Designing a minibinder against a Bacillales DUF2577 protein

An isoleucine stands out on one strand of the target, a greasy side chain flanked in sequence by a lysine and an aspartate. The target is a DUF2577 domain-containing protein from Bacillales, possibly shown here as a single domain, and the binder is a three-helix protein of 68 residues. All structures and effects below come from comparing computed models, and nothing has been measured.

Target sequence: MVEGSNVSKFVQLIRHIGYNDFDRFELATVLSPPPALRIRVDHMKIDLDAADVVVAEHLTEHGRSVRFQNDPISSASADEDSGTPSPLPSGDVLLTFKSPLQAGDRVIIASANAGQTYVILDKAVRYFGT

Starting binder: SLSESEVDEETLENIKRLAKLLVGKYKGKDYEILIEEAEEFFKERGIDTEKYRNVIFKVIEREVKKQQ

The predicted pose of the binder on its target:
Amino acid sequence: MVEGSNVSKFVQLIRHIGYNDFDRFELATVLSPPPALRIRVDHMKIDLDAADVVVAEHLTEHGRSVRFQNDPISSASADEDSGTPSPLPSGDVLLTFKSPLQAGDRVIIASANAGQTYVILDKAVRYFGT
Amino acid sequence: SLSESEVDEETLENIKRLAKLLVGKYKGKDYEILIEEAEEFFKERGIDTEKYRNVIFKVIEREVKKQQ
């Protein structure tokens, strides 16, 4: 009684030949915002946590240096200040951007590297549906 | 524990996706290390590792072989 064994091996071979782990784009819902990030991918029915995903930098808390070209120099030093507000600072200023991710947000994700990597690319907004 | 044919299609797909993530996370590590970590990895992500233990390890083995 091994006739089914040969058919099973043939079916397994066809599945192996036709198997394909290509990259795909999916939607997900933020369940918990950073730093305890959790998302639920549509059609996956399981949660991914912060350790499972790579997040595009603009969706994270991050800093950028901004340079203000302000010349506070000679006129300020020659002037006895009687309460005049200082001009904008000169040099580099660090801006800190908060993560825009909130629970309930929709995000676009990409899976790559044969399903081994998930990247959160951006938030998604639907304008004409509820 | 269940065999692969006894698992509904949705649960099997979730196990496959998690196995791919696990293999990626432990790429370049000894197989034994990956297996030691597998149960906690699946449990933390909502899979009943007692019920699906055989399927989980079979799928992991299959995914590891794809790396070779």
């Amino acid at each position: 009684m091994v006739e089914g064994s040969n058919v099973s091996k043939f079916v397994q071979l066809i599945r192996h030949i036709g198997y394909n782990d290509f990259d795909r784009f999916e939607l997900a819902t933020v369940l918990s915002p950073p730093p305890a990030l959790r998302i639920r991918v549509d059609h996956m029915k399981i949660d991914l946590d912060a350790a499972d995903v790579v997040v595009a930098e603009h969706l994270t808390e991050h800093g950028r240096s901004v340079r203000f070209q302000n010349d506070p120099i000679s006129s300020a030093s020659a002037d006895e200040d009687s309460g005049t507000p200082s001009p904008l600072p000169s040099g580099d200023v660090l801006l800190t951007f908060k993560s825009p991710l909130q629970a309930g947000d929709r995000v676009i994700i990409a899976s790559a590297n044969a399903g081994q990597t998930y990247v959160i690319l951006d938030k998604a907004v639907r304008y004409f549906g509820t | 524990s269940l065999s692969e044919s006894e698992v509904d299609e949705e649960t099997l797909e979730n196990i496959k996706r998690l196995a791919k993530l696990l293999v990626g996370k432990y790429k370049g590590k000894d197989y034994e290390i990956l297996i030691e970590e597998a149960e906690e990895f699946f449990k933390e992500r909502g899979i009943d590792t007692e019920k699906y233990r055989n399927v989980i390890f079979k799928v992991i083995e299959r995914e590891v072989k794809k790396q070779q």

The first candidate makes the replacement N14→S in binder helix 1, where the asparagine hydrogen-bonds to the backbone of the target's M44 and rests against M44 and I46. Compared with the starting design, it produces tighter predicted binding. The serine bonds to the backbone of target K45 instead, while binder E10 gains contact with the target's H43 and M44, and binder L21 with its Q116. A smaller side chain probably lets the helix settle closer. This becomes the best design so far.

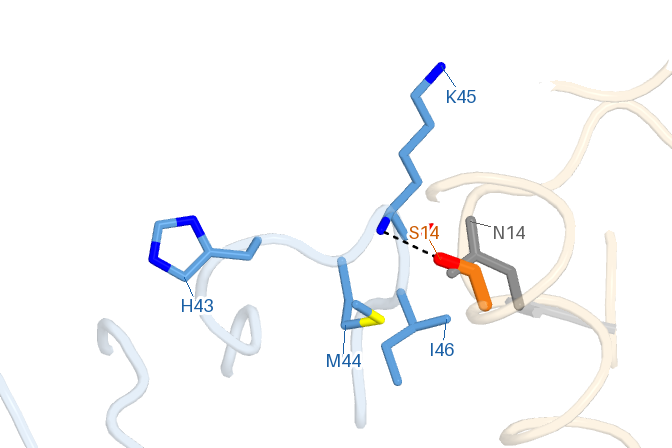
N14→S in the binder, with the old side chain gray, the new one orange and the target's H43, M44, K45 and I46 blue. Each close-up shows one of several predicted models, with close polar atoms joined by dashes; the text follows the consensus of the predictions, so the two can differ.

Further along helix 1, L21→Q replaces a leucine that lies against the target's Q116 and Y118. For predicted binding, the change is strongly detrimental, and it is dropped. The binder no longer has a reliable placement on the target. Leucine suits the nonpolar surface of a tyrosine ring, whereas an amide probably gives up its water there for little return.

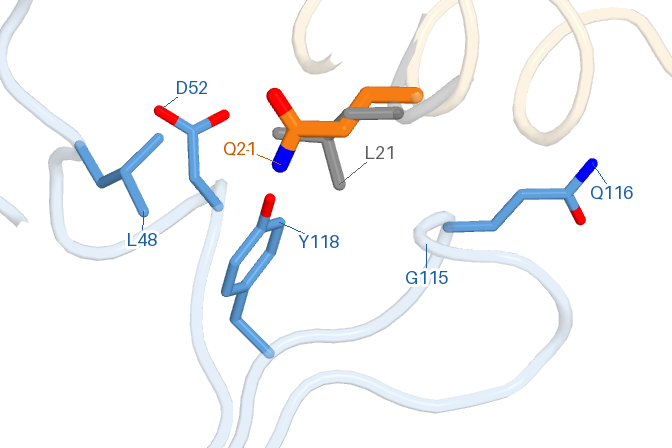
L21→Q beside the target's L48, D52, G115, Q116 and Y118.

S14→E changes the serine that bonds to the backbone of target K45. Given this replacement, the binder is predicted to bind much worse, so serine stays. Glutamate keeps the bond and leans on K45, but binder E10 loses the target's H43 and M44, and binder E13 loses M44. The longer side chain seems to prop the helix away from this loop.

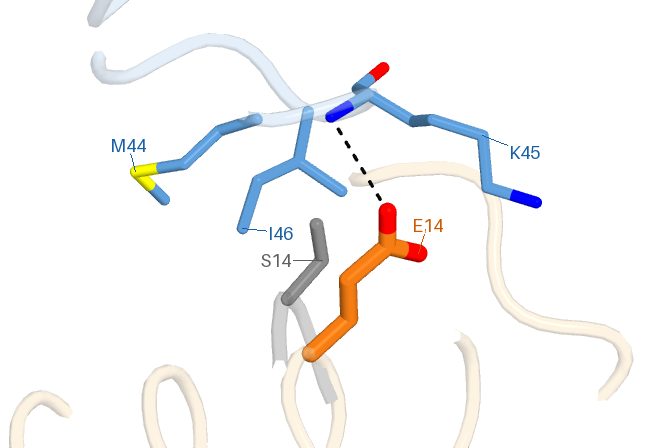
S14→E beside the target's M44, K45 and I46.

The next candidate combines T11→I, E13→K and S14→E in helix 1. The threonine grazes target K45, the glutamate rests on M44, and the serine holds the K45 backbone. Against the best design so far, the trio produces far looser predicted binding and is discarded. No dependable arrangement of the complex emerges. Since S14→E is damaging alone, we cannot judge its two companions.

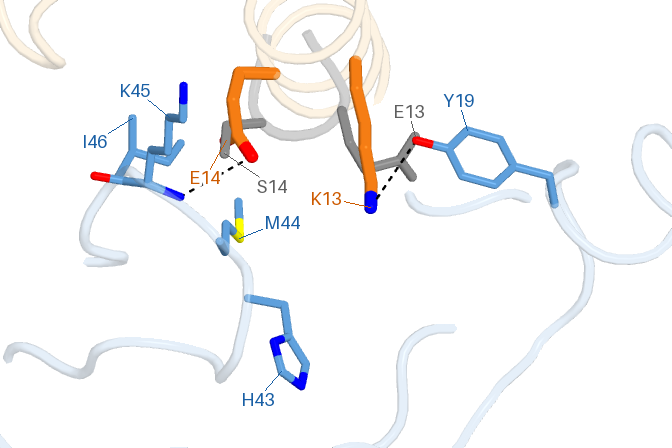
S14→E and E13→K beside the target's Y19, H43, M44, K45 and I46.

G24→R puts a long side chain on binder helix 1, where glycine only brushes the target's Q116. The modelled effect on binding is detrimental, and glycine is kept. The arginine lies against Q116 and hydrogen-bonds to its backbone, so the contacts do not explain the loss.

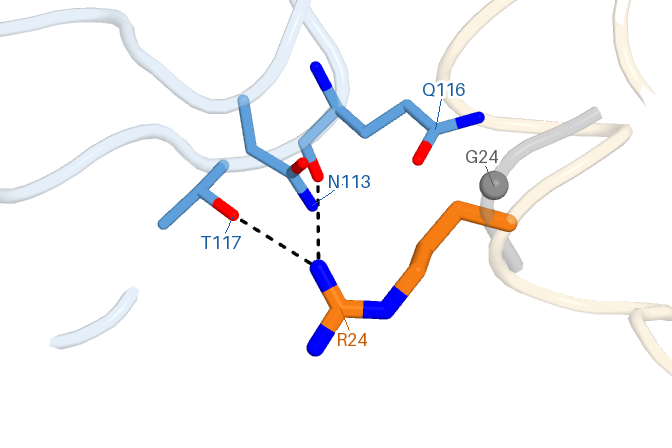
G24→R beside the target's N113, Q116 and T117.

R17→Y replaces a helix 1 arginine that forms a salt bridge with the target's E26 and lies along M44 and R24, despite sharing the charge of R24. With tyrosine here, the binder is expected to bind much worse, and the candidate is set aside. Its position on the target becomes uncertain. A stiff, neutral ring probably cannot copy arginine's pairing of a flexible stem with a positive tip.

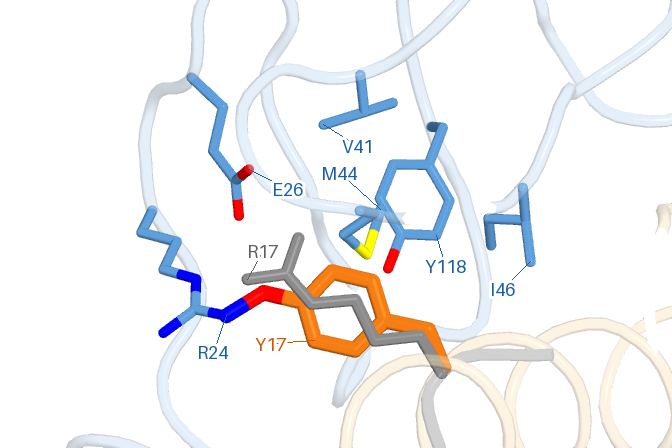
R17→Y beside the target's R24, E26, V41, M44, I46 and Y118.

In binder helix 3, Q67→N shortens a glutamine that hardly reaches the target's Q116. Compared with the best design so far, it produces about equivalent predicted binding and is not adopted. The asparagine hydrogen-bonds to Q116, but an exposed bond probably gains little over bonding to water.

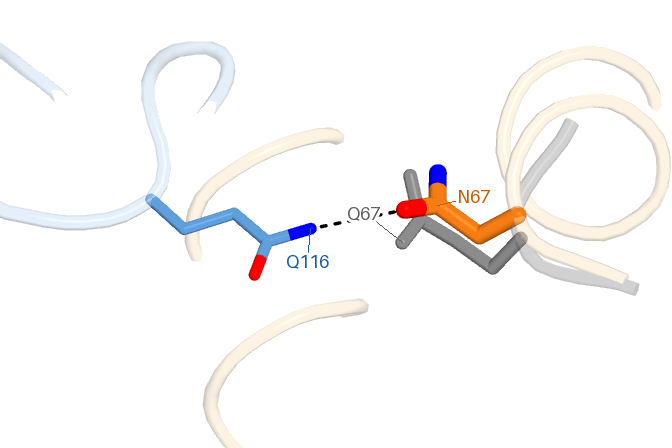
Q67→N beside the target's Q116.

Q67→R gives that same lightly engaged position a positive charge. For predicted binding this is roughly neutral, so glutamine remains. The arginine forms a salt bridge with target D21 and bonds to the A114 backbone, while binder K25 picks up the target's D52 and A51 backbone. Ordering long, flexible side chains may cost about as much as these contacts return.

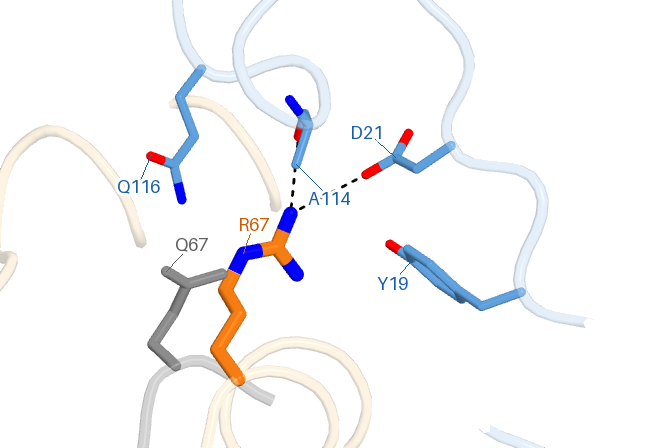
Q67→R beside the target's Y19, D21, A114 and Q116.

Another candidate carries V23→N in helix 1, E44→Q in helix 2 and I47→S in the following loop. The valine skims target Q116 and the isoleucine skims K45, while the glutamate bonds through its backbone to target R38 and sits near the like-charged D49. Given all three, the binder is predicted to bind far worse, and none is kept. The model finds no convincing way to dock it. Losing two hydrophobic side chains may unsettle the binder's own fold, though no single replacement can be blamed.

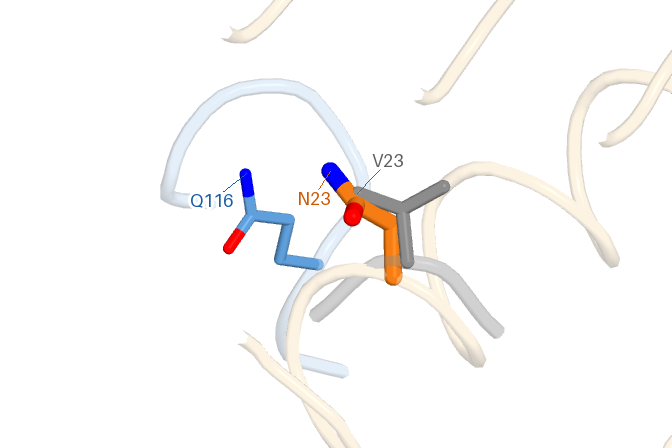
V23→N beside the target's Q116.

K16→R, E44→D and Q67→D also arrive together, one in each binder helix. The lysine has no lasting target contact, the glutamate sits by target R38 and D49, and the glutamine grazes Q116. Relative to the best design so far, the set produces tighter predicted binding, and all three are carried forward. Binder R16 still has no steady partner, D44 keeps the backbone bond to target R38 without crowding D49, and D67 bonds to target Q116, which binder L21 stops touching. Reduced repulsion is a plausible reason, but the credit cannot be divided.

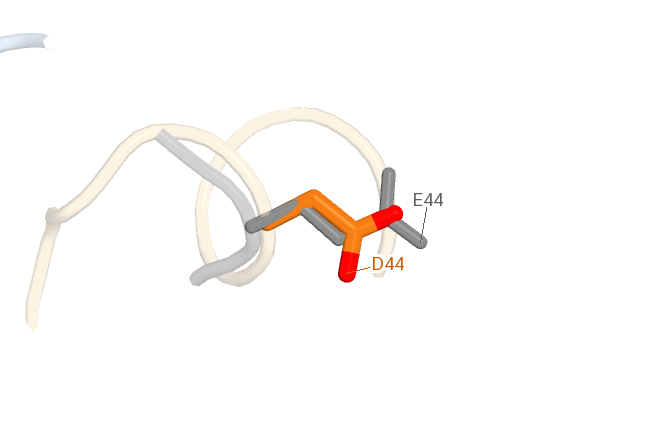
E44→D in the binder, with no target residue close enough to be drawn.

L18→Y enlarges the helix 1 leucine that rests on the target's I46. It is predicted to be highly detrimental to binding, and leucine stays. The tyrosine still touches I46 and bonds to the backbone of target D47, and binder R17 shifts from M44 to I46. However, binder D44 and R45 lose their backbone bonds to the target's R38 and D47. The ring may be wedging helix 2 away.

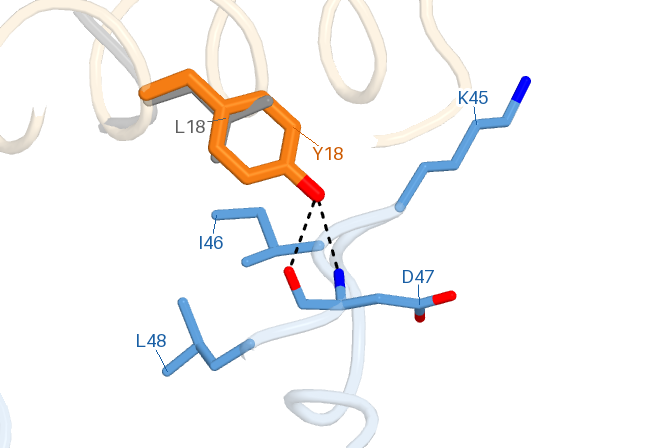
L18→Y beside the target's K45, I46, D47 and L48.

The next candidate joins E13→Q, R45→K and E63→M. Binder E13 pairs with target R24 and touches M44, while binder E63 bonds to target Y19 near the like-charged D21. Binder R45, in helix 2, forms salt bridges with the target's D49 and D52, lies against D47 and D52, and bonds backbone to backbone with D47. So altered, the binder is expected to bind much worse, and the set is rejected. The lysine keeps only the salt bridges, the glutamine just brushes target Y19, and the methionine finds no steady partner. Binder K25 gains the target's A51 and D52, but binder E10 loses H43 and D44 loses R38. Any of the three could be responsible.

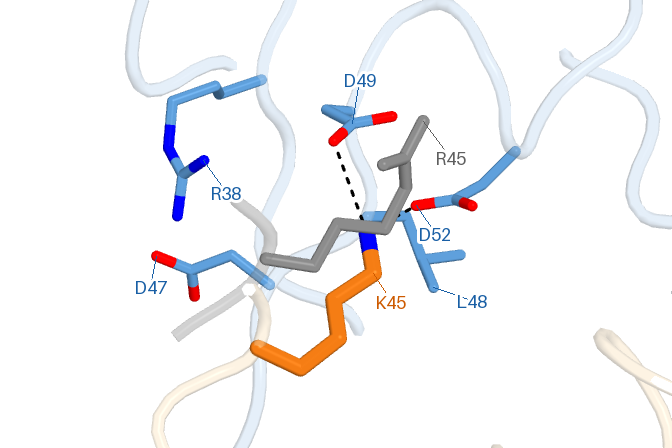
R45→K beside the target's R38, D47, L48, D49 and D52.

R45→N changes only that arginine, with its hold on the target's D47, D49 and D52. Compared with the best design so far, it produces much looser computed binding and is dropped. Asparagine scarcely reaches target I46 and D47, the salt bridges vanish, and the binder's links from D44 to R38 and from E10 to H43 go too. A short, neutral side chain seems poorly suited to this acidic patch.

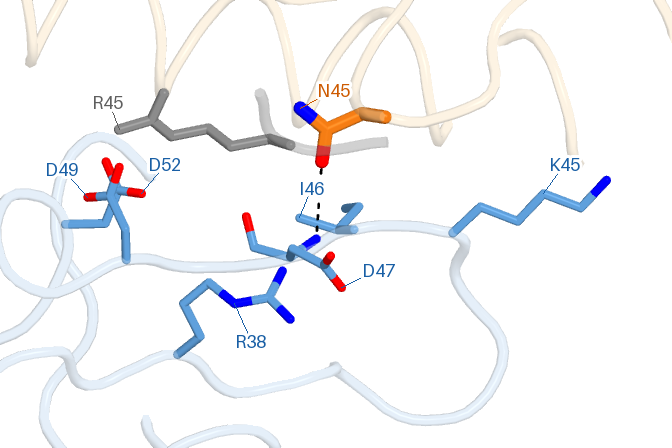
R45→N beside the target's R38, K45, I46, D47, D49 and D52.

L21→E places a charge where the binder's leucine meets target Y118. For predicted binding, it is severely detrimental, and leucine is retained. As with glutamine, no trustworthy complex forms, which suggests that this spot needs a nonpolar side chain.

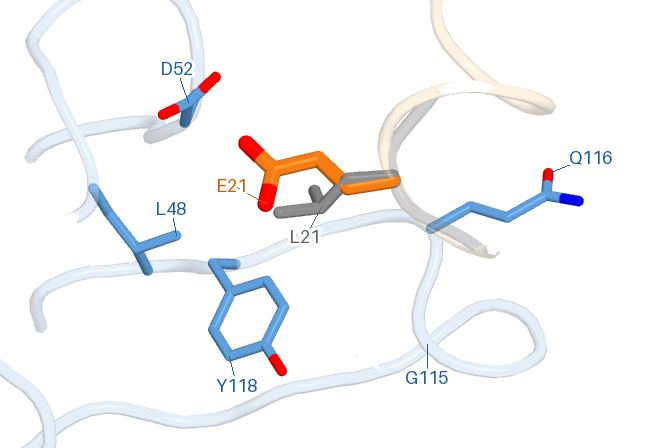
L21→E, laid onto the earlier design's pose, beside the target's L48, D52, G115, Q116 and Y118.

R45→Y offers an aromatic ring in place of the arginine that bridges the target's D49 and D52. Given this replacement, the binder is expected to bind far worse, so arginine stays. Tyrosine touches target I46 and D52 and hydrogen-bonds to D52, but the salt bridges and the backbone bonds to D47 and R38 disappear. Helix 1 also loses some contact with target M44 and D21. Bulk and a hydroxyl apparently cannot stand in for the charge.

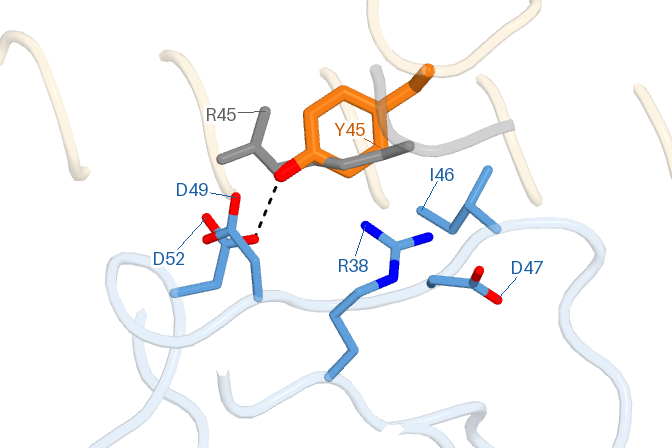
R45→Y beside the target's R38, I46, D47, D49 and D52.

R17→Q, K20→R and I35→K make up the next candidate. Binder R17 pairs with target E26 and rests on M44. Binder K20 pairs with target D21, bonds to Y19 and touches G115, while I35 in helix 2 has no regular target contact. Against the best design so far, the combination produces far looser predicted binding and is discarded. The glutamine keeps only M44, the new arginine only G115, and the new lysine has no steady partner. Binder E10 and E13 also lose contacts along the target's H43 to K45 loop. The broken salt bridges are likely suspects, though the effects cannot be separated.

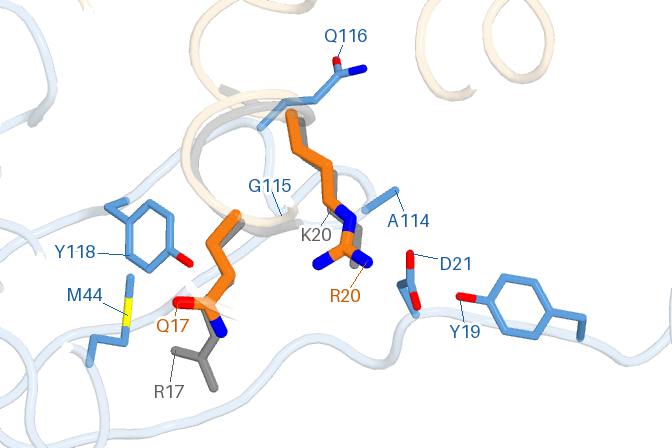
R17→Q and K20→R beside the target's Y19, D21, M44, A114, G115, Q116 and Y118.

E63→W replaces the helix 3 glutamate that bonds to target Y19 and sits near the negative D21. For modelled binding it is detrimental, and it is not kept. Tryptophan lies against D21, and binder R17, L21 and K25 gain contacts, but the Y19 bond is gone, as are the bonds from binder K27 and D67 to target Q116. The large ring may displace this polar edge of the interface.

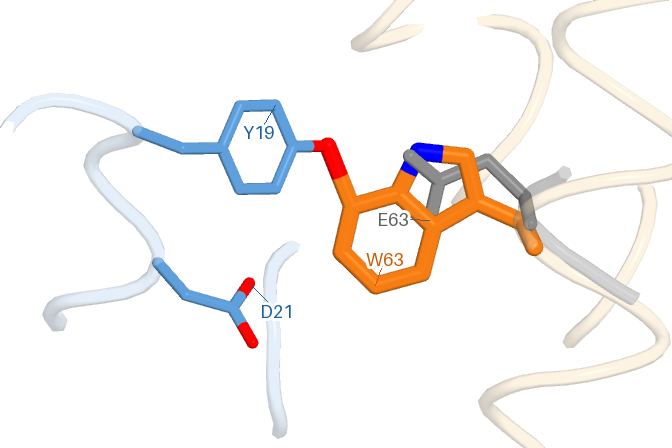
E63→W beside the target's Y19 and D21.

E10→I changes the helix 1 glutamate that lies across the target's H43, M44 and K45. With this replacement the binder is predicted to bind better, and it becomes the best design so far. Isoleucine rests on M44 and K45, and binder S14 and R17 gain contact with the target's K45 and I46 respectively, although binder I47 leaves I46. A methionine and the carbon stem of a lysine probably suit a hydrophobic neighbor better than a carboxylate.

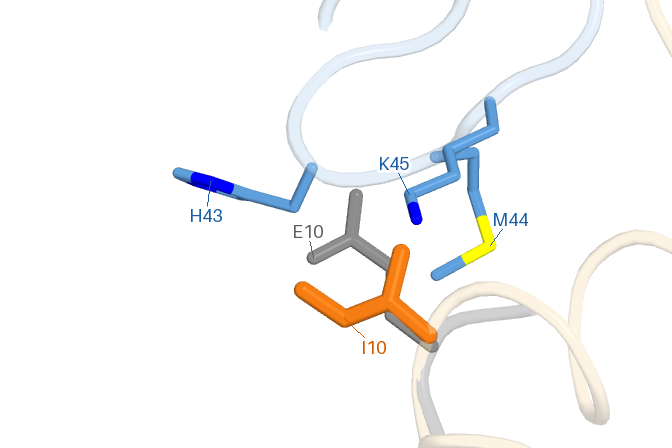
E10→I beside the target's H43, M44 and K45.

L18→G removes the binder side chain that sits on target I46. Compared with the best design so far, it produces looser predicted binding, so leucine remains. Glycine hardly touches I46. Binder S14, F41 and R45 close in on that residue, but R17 loses it, and the links from binder E13 to target M44 and binder D44 to target R38 break. The neighbors seem to fill the gap imperfectly, and glycine may also weaken the helix.

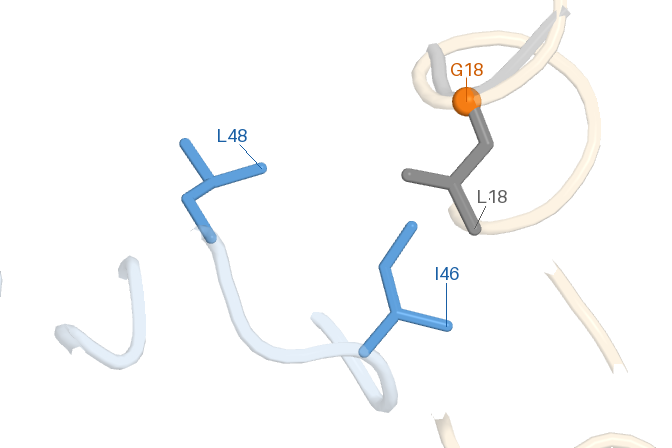
L18→G beside the target's I46 and L48.

The best design overall carries E10→I, N14→S, K16→R, E44→D and Q67→D. Its modelled interface is confident, and it is predicted to bind far better than the starting design.

Final binder: SLSESEVDEITLESIRRLAKLLVGKYKGKDYEILIEEAEEFFKDRGIDTEKYRNVIFKVIEREVKKDQ

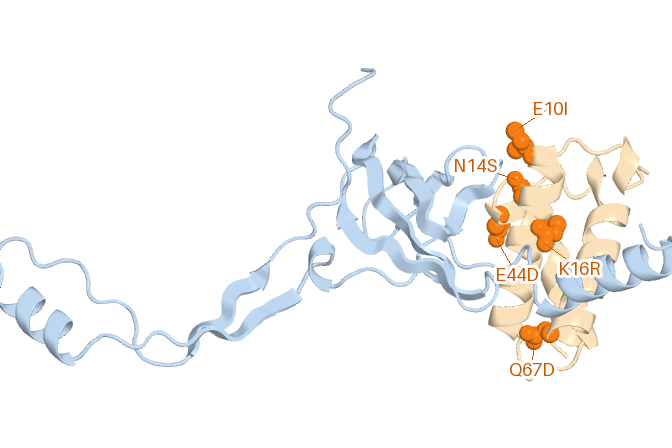
The whole final complex, with the target pale blue, the binder pale orange and the side chains that differ from the start as orange spheres.

The predictions favor a binder whose first helix fits closely along the target's M44, K45 and I46. That means a hydrophobic side chain at binder position 10, a small polar one at 14 that can bond to the target backbone, and leucine at 18, where tyrosine appears too large and glycine too small. Binder position 21 favors leucine against target Y118, with both polar alternatives faring badly.

Around this nonpolar center, the models favor positive charges facing the target's acids: binder R45 at D49 and D52, binder R17 at E26 and, on weaker evidence, binder K20 at D21. The backbone bonds from binder helix 2 to target D47 and R38 also look worth preserving, while position 67 tolerates several polar side chains. The predictions disfavor extra bulk at binder positions 14, 18, 24 and 63, and neutral side chains at 17 and 45. A new hydrogen bond is a poor guide on this target, especially when it costs contacts elsewhere.